Design review of a minibinder against prefoldin subunit 1

The target was prefoldin subunit 1 from Anatidae: MAAPVDLELKKAFTELQAKVIDTQQKVKLADIQIEQLSKTKKHAHLTDTEIMMLVDETRMYEGVGRMFILQSKGVIHNQLLEKQRIAEEKIKELEQKKSYLERSVKEAEDNIREMLMARRAQ

The starting design was this minibinder: GDDDDEELIRRRARKAFPEYRRLRGDDDIDDDDDEAMLDSFIAKALDVYRSAGGSSAQRRRAAAIFMRAAIDMPNLQ

The two are predicted to dock like this:
């Protein structure tokens, strides 16, 4: 049977359970996004390496909308480096978000622990 | 020979085109635009093959690299 104080503790615990589930889903989504970005980074690096190995007379093309434009290897190289940098930057942001989410759950758990200890002291 | 290689490249480009087309994501593209896009994709793959130096194998590799790059990085900006 729940007393009024027990109902407040039950509400806090229910909110923690919801927070944990929500955090687990957000971390899973972040992991999926990191994996996709890592593949993009790896593919851009491979493509750049392969293009730079081609004979200089080789015509290279960039897809622009529905068409292809003749482009130098240097321009394509710089574009591929920029894509890798952007993907790397986004991965770092997602890893920071995951760390924040883990800390947020731990703080909520600590708050409930403090509530329990306060009740036992009485 | 070169004729055999170009036939192989045409066949490979046709196999790769559906994925290339999907990555362009233009909802307003109709069947006539798709045919023109395929023709352009094939023409560029062949031009890469013809313009590449070295052995027949090296020229086939250059065309394969173009098709892979077009699929993996369709908008190089």

All structures here were predicted, and the effect of each edit came from comparing computed interfaces, with nothing measured.

Trial 1 put tyrosine in place of Phe66, in the binder's third helix. The starting design had no reliable placement on the target, so the phenylalanine had no contacts to assign. The edit was a predicted loss. The variant could not be placed reliably either, which left the cost of the added hydroxyl unexplained, and the starting design remained the current lead.

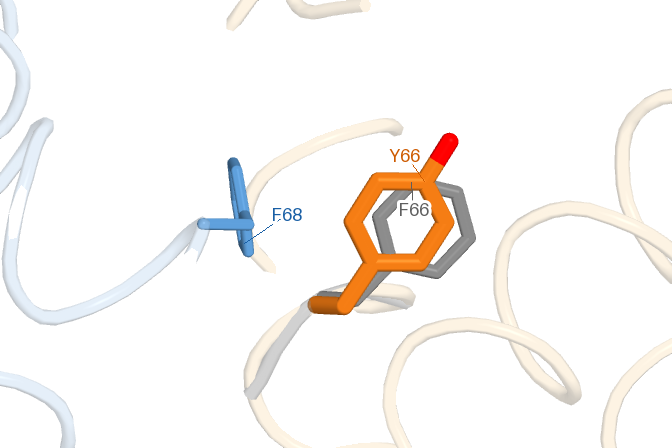
Tyrosine in place of Phe66 near target Phe68, with the old binder laid onto the new pose, the old side chain gray, the new one orange and the target residue blue. Each close-up shows one of several predicted models, with close polar atoms joined by dashes; the text goes by what most predictions agree on, which may be fewer bonds.

Trial 2 put alanine in place of Lys44, in the binder's second helix, where the old contacts were likewise unknown. This was predicted to stabilize the complex greatly, and the variant became the current lead. The binder now adopted a definite pose, with Ala44 against the target's Tyr61 and Phe68. A methyl group probably fitted against these aromatic strand residues where a long, charged lysine could not.

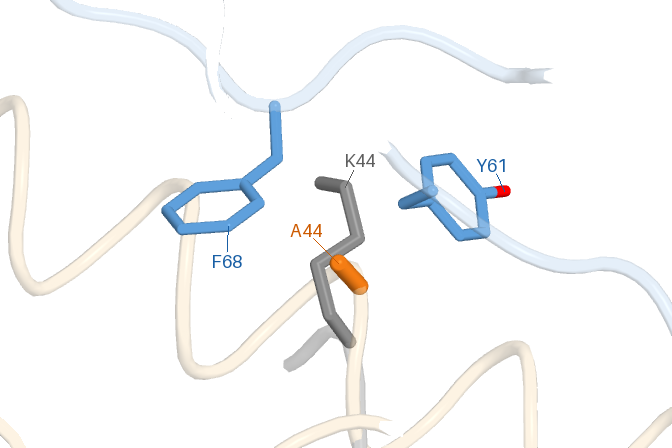
Alanine in place of Lys44, with target Tyr61 and Phe68.

Trial 3 tried histidine in place of Ala44, the binder residue resting on the target's Tyr61 and Phe68. The result was a large predicted loss. Histidine still touched both rings, but binder Ser40 lost its hydrogen bond to the backbone of target Phe68, and binder Val48 and Phe66 came away from target Met60. A new hydrogen bond from the backbone of binder Asp72 to target Lys83 did not compensate. The bulkier side chain likely wedged the surfaces apart.

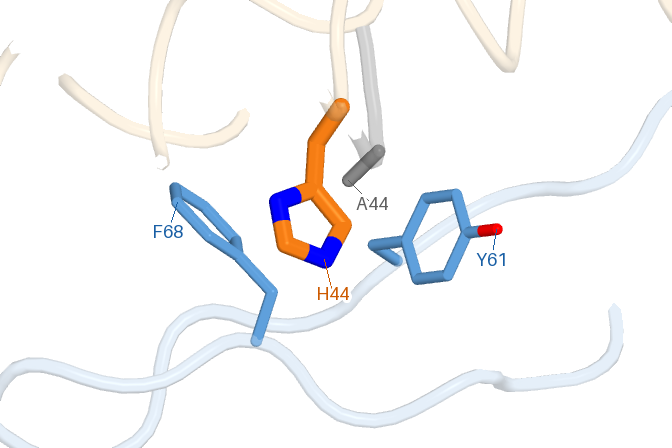
Histidine in place of Ala44, with target Tyr61 and Phe68.

Trial 4 returned to tyrosine in place of Phe66, now in a binder carrying Ala44, where the phenylalanine lay against the target's Met60, Tyr61 and Phe68. The edit was computed to be strongly unfavorable. No dependable pose remained, so the new contacts were unknown. One plausible reading is that this largely nonpolar patch offered neither room nor a partner for a hydroxyl at the ring's tip.

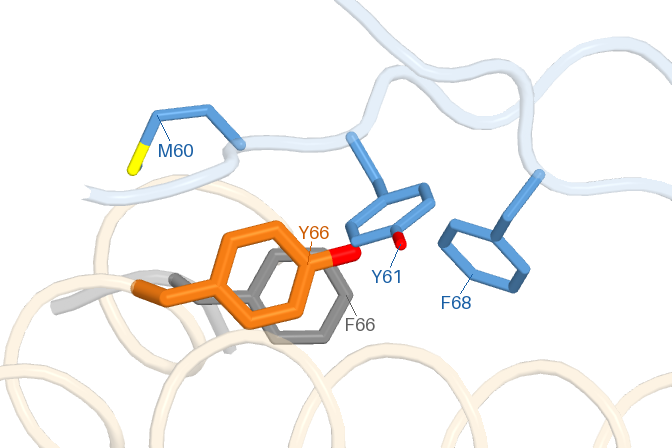
Tyrosine in place of Phe66, with target Met60, Tyr61 and Phe68.

Trial 5 put leucine in place of Phe66, again changing the binder's contact with target Met60, Tyr61 and Phe68. It was predicted to diminish binding sharply. Leucine kept the first two partners but no longer reached target Phe68. Hydrophobic character alone was apparently insufficient, and the reach and flat face of a ring probably mattered.

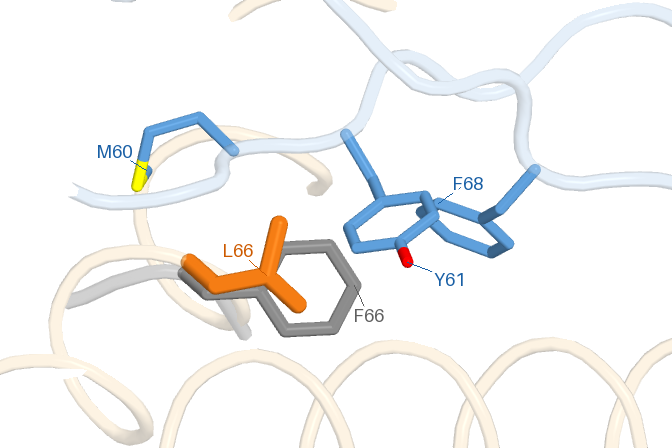
Leucine in place of Phe66, with target Met60, Tyr61 and Phe68.

Trial 6 put leucine in place of Met73, in the loop after the binder's third helix. The methionine lay against target Gln79 and Leu80, and its backbone formed a hydrogen bond with target Lys83. A predicted gain made this variant the current lead. Leucine kept both packing partners, although the hydrogen bond disappeared, as did one from binder Ser51 to the backbone of target Arg59 and a contact between binder Asp72 and target His43. The contacts did not explain the gain, though a less flexible side chain may have settled more readily on the target helix.

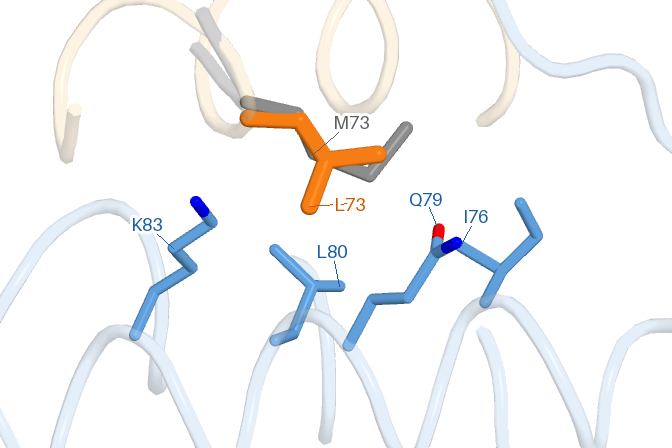
Leucine in place of Met73, with target Ile76, Gln79, Leu80 and Lys83.

Trial 7 tried serine in place of Ala36, a residue of the binder's second helix that only grazed target Arg66. The edit was predicted to be harmless but offered no advantage, and it was not kept. Serine stayed just as marginal, while binder Ser51 regained its hydrogen bond to target Arg59. The position was probably too peripheral for a hydroxyl to matter.

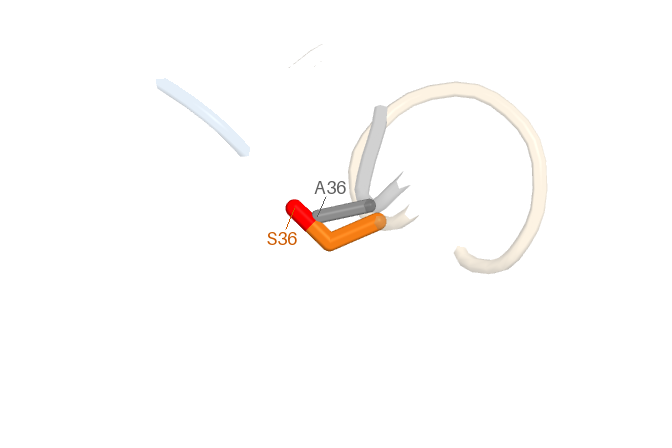
Serine in place of Ala36, with no target residue close enough to be drawn.

Trial 8 put isoleucine in place of Phe66, the binder's ring against target Met60, Tyr61 and Phe68. This was predicted to destabilize the complex severely, and the binder's placement became uncertain. Isoleucine lacks an aromatic face and branches close to the backbone, so it probably filled the site poorly from its position on the helix.

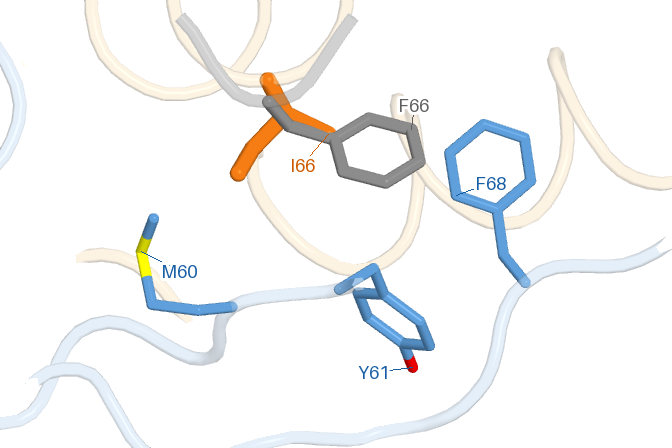
Isoleucine in place of Phe66, with target Met60, Tyr61 and Phe68.

Trial 9 tested glutamine in place of Arg68, which formed a salt bridge from the binder's third helix to target Glu50. Predicted binding was essentially unchanged, and the arginine stayed. Glutamine gave up the bridge and only brushed target Thr47, while the bond from binder Ser51 to target Arg59 returned. The bridge seemed dispensable, as charge pairs exposed to water often are.

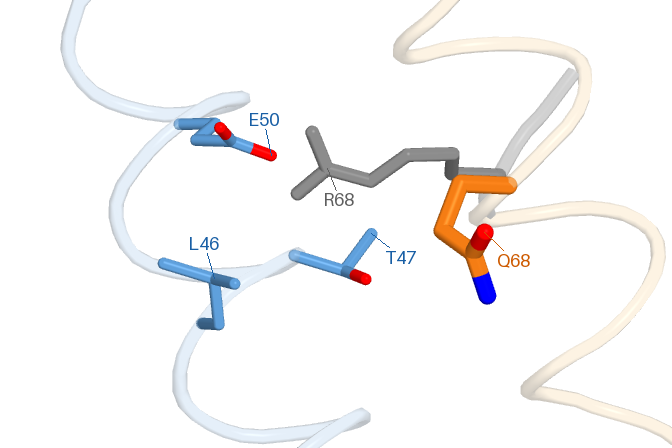
Glutamine in place of Arg68, with target Leu46, Thr47 and Glu50.

Trial 10 put tryptophan in place of Phe66, at the binder's contact with target Met60, Tyr61 and Phe68. It was computed to be about neutral and was not carried forward. Tryptophan held all three partners and added a hydrogen bond to the backbone of target Tyr61. Binder Ala62 reached target Leu54 and binder Ser51 regained its bond, but binder Ala70, Asp72 and Asn75 lost contact with target Phe68, Ala44 and Thr40, respectively. The larger ring apparently served the same role, with gains and losses roughly cancelling.

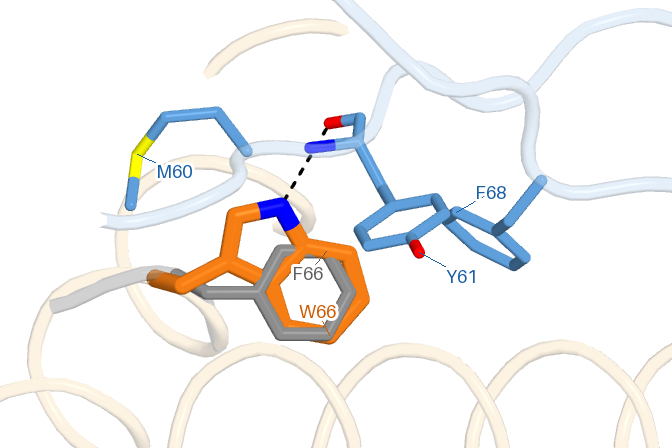
Tryptophan in place of Phe66, with target Met60, Tyr61 and Phe68.

Trial 11 tried glutamate in place of Asp47, in the binder's second helix. The aspartate nestled against target Arg59 and Tyr61, making a salt bridge with the first and a hydrogen bond with the second. The edit was predicted to be very harmful. Glutamate preserved the bridge and still touched the tyrosine, but lost the hydrogen bond and the packing against the arginine. Its extra methylene probably carried the carboxylate beyond the spot where it could serve both partners.

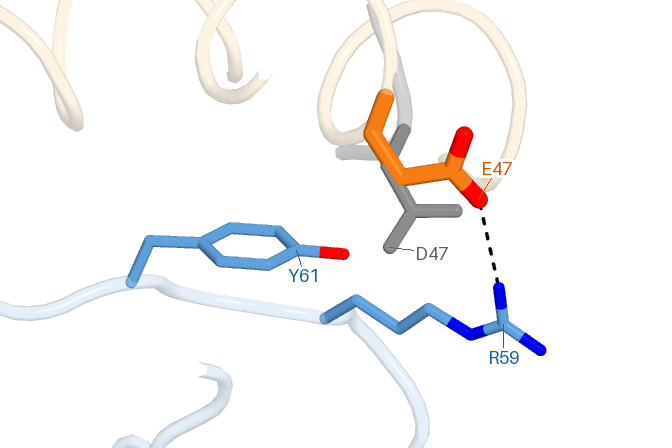
Glutamate in place of Asp47, with target Arg59 and Tyr61.

Trial 12 put aspartate in place of Ser51, which sat one turn further along that binder helix, against target Arg59. A large predicted loss followed, with no trustworthy pose from which to read contacts. Although the nearby arginine offered an opposite charge, a carboxylate may have crowded the target backbone or repelled the binder's own Asp47.

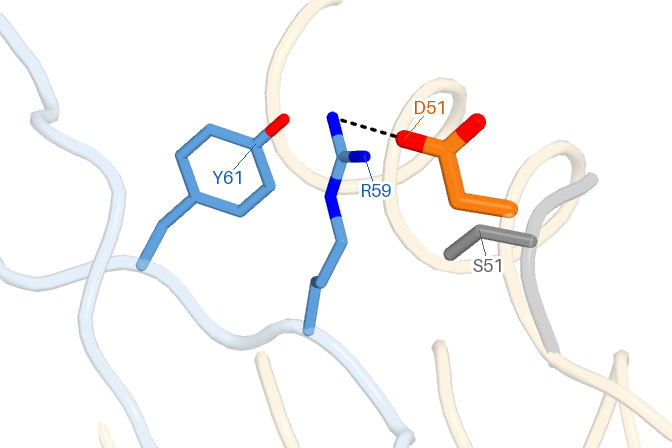
Aspartate in place of Ser51, with target Arg59 and Tyr61.

Trial 13 tested proline in place of Ala70, which touched target Phe68 from the binder's third helix. The change was computed to be highly unfavorable. Proline kept that contact, but binder Asp72, Leu73 and Asn75 parted from target Ala44, Gln79 and Thr40, respectively. Hydrogen bonds gained with target Arg59 and Lys83 did not offset this. Lacking a backbone amide hydrogen, proline likely distorted the end of the helix and shifted the residues beyond it.

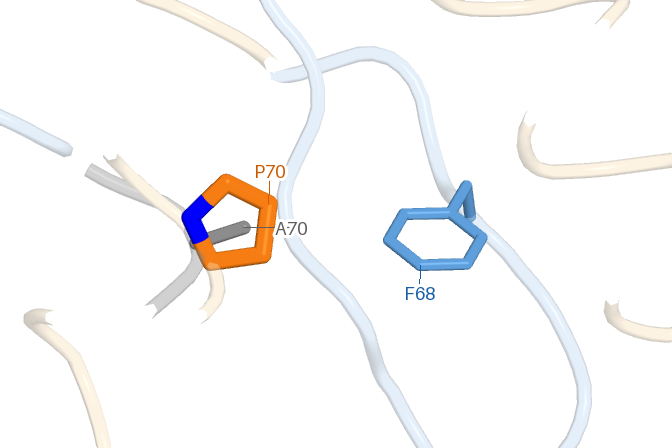
Proline in place of Ala70, with target Phe68.

Trial 14 put glycine in place of Ala44, whose methyl group sat on the binder face meeting target Tyr61 and Phe68. Binding was predicted to diminish greatly, and the pose was no longer well defined. Glycine probably left a gap against the rings and loosened the helix. Taken with lysine and histidine, this suggested that the position needed a small side chain and could not do without one.

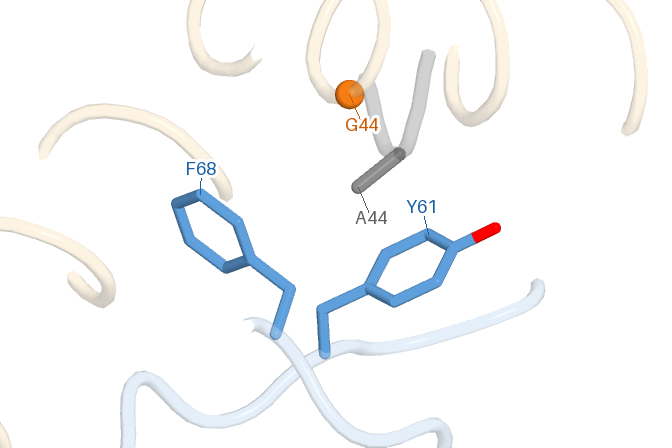
Glycine in place of Ala44, with target Tyr61 and Phe68.

Trial 15 tried phenylalanine in place of Ala69, a residue of the binder's third helix in faint contact with target Thr47, Ile51 and Ile76. There was no clear predicted gain or loss, so the current lead stood. The ring packed against all three and also target Leu80. However, binder Leu73 traded target Leu80 for target Glu62, and contacts with target Ala44 and Thr40 were lost, while binder Ser51 recovered its bond. The site evidently had room, but filling it seemed mainly to redistribute the packing.

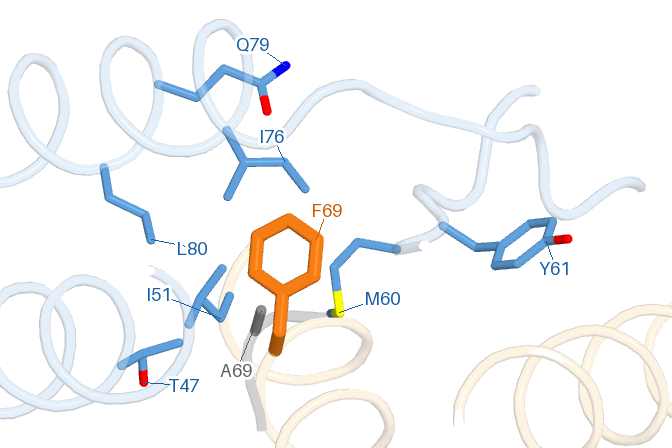
Phenylalanine in place of Ala69, with target Thr47, Ile51, Met60, Tyr61, Ile76, Gln79 and Leu80.

Trial 16 put leucine in place of Ser40, which touched target Met67 from the binder's second helix and hydrogen-bonded to the backbone of target Phe68. It was predicted to destabilize the complex. Leucine still met the methionine but could not form the bond, and binder Ala70 left target Phe68. New contacts elsewhere, with target Gly63, His43 and Ile76, did not make up the difference. The serine hydroxyl probably mattered because it satisfied an exposed backbone group on the target strand.

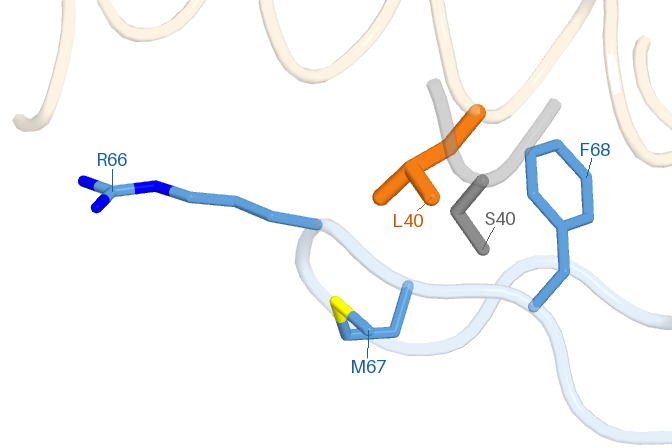
Leucine in place of Ser40, with target Arg66, Met67 and Phe68.

Trial 17 put leucine in place of Asp72, at the end of the binder's third helix, where the aspartate touched target Ala44 and hydrogen-bonded to target Thr47. The edit was predicted to be helpful, and the variant became the current lead. Leucine lay against target His43, Ala44, Thr47 and Leu80, and its backbone bonded to target Lys83. Binder Ser51 regained its bond, and the binder's tail left target Thr40 as its Leu76 reached target Gln79. A nonpolar side chain spanning both target helices was probably worth more than the hydrogen bond it replaced.

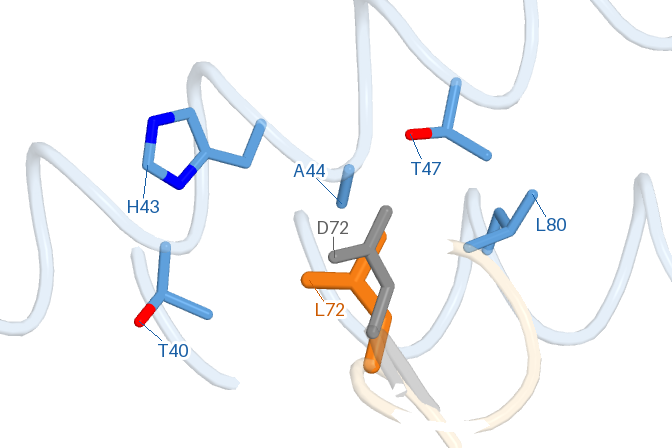
Leucine in place of Asp72, with target Thr40, His43, Ala44, Thr47 and Leu80.

The best design overall carried alanine in place of Lys44, leucine in place of Asp72 and leucine in place of Met73. It showed a large predicted gain over the start and had a confidently modelled interface.

Its sequence was: GDDDDEELIRRRARKAFPEYRRLRGDDDIDDDDDEAMLDSFIAAALDVYRSAGGSSAQRRRAAAIFMRAAILLPNLQ

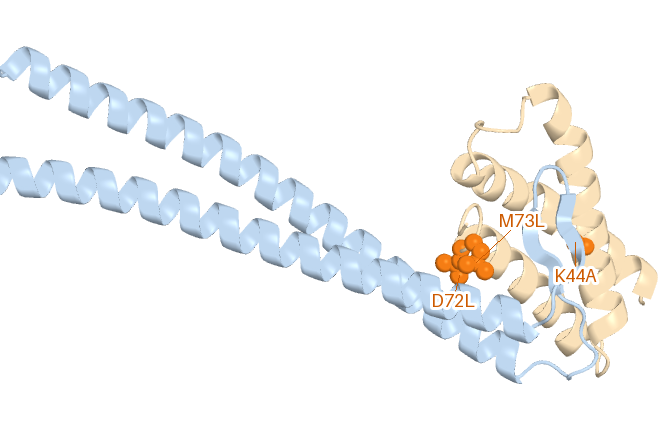
The whole final complex, with the target pale blue, the binder pale orange and the side chains that differ from the start as orange spheres.

Above all, the predictions favored a close fit to the target's strands around Met60, Tyr61 and Phe68. That meant alanine at binder position 44 and an aromatic ring at 66, either phenylalanine or tryptophan. Around this core they favored short polar side chains on the binder: Ser40 for the backbone of target Phe68, Asp47 for target Arg59 and Tyr61, and Ser51 beside target Arg59, although its hydrogen bond came and went without tracking the outcomes. Against the target's helices, they favored leucines at binder positions 72 and 73. Binder positions 36, 68 and 69 each tolerated the one alternative tried.

On the binder, the predictions argued against lysine, histidine or glycine at 44, against tyrosine, leucine or isoleucine at 66, and against proline at 70. They also disfavored a longer acid at 47, aspartate at 51 and leucine at 40. Along the target's strands, matching charge or hydrophobicity was not enough, and the favored side chains appeared to match in length and shape as well.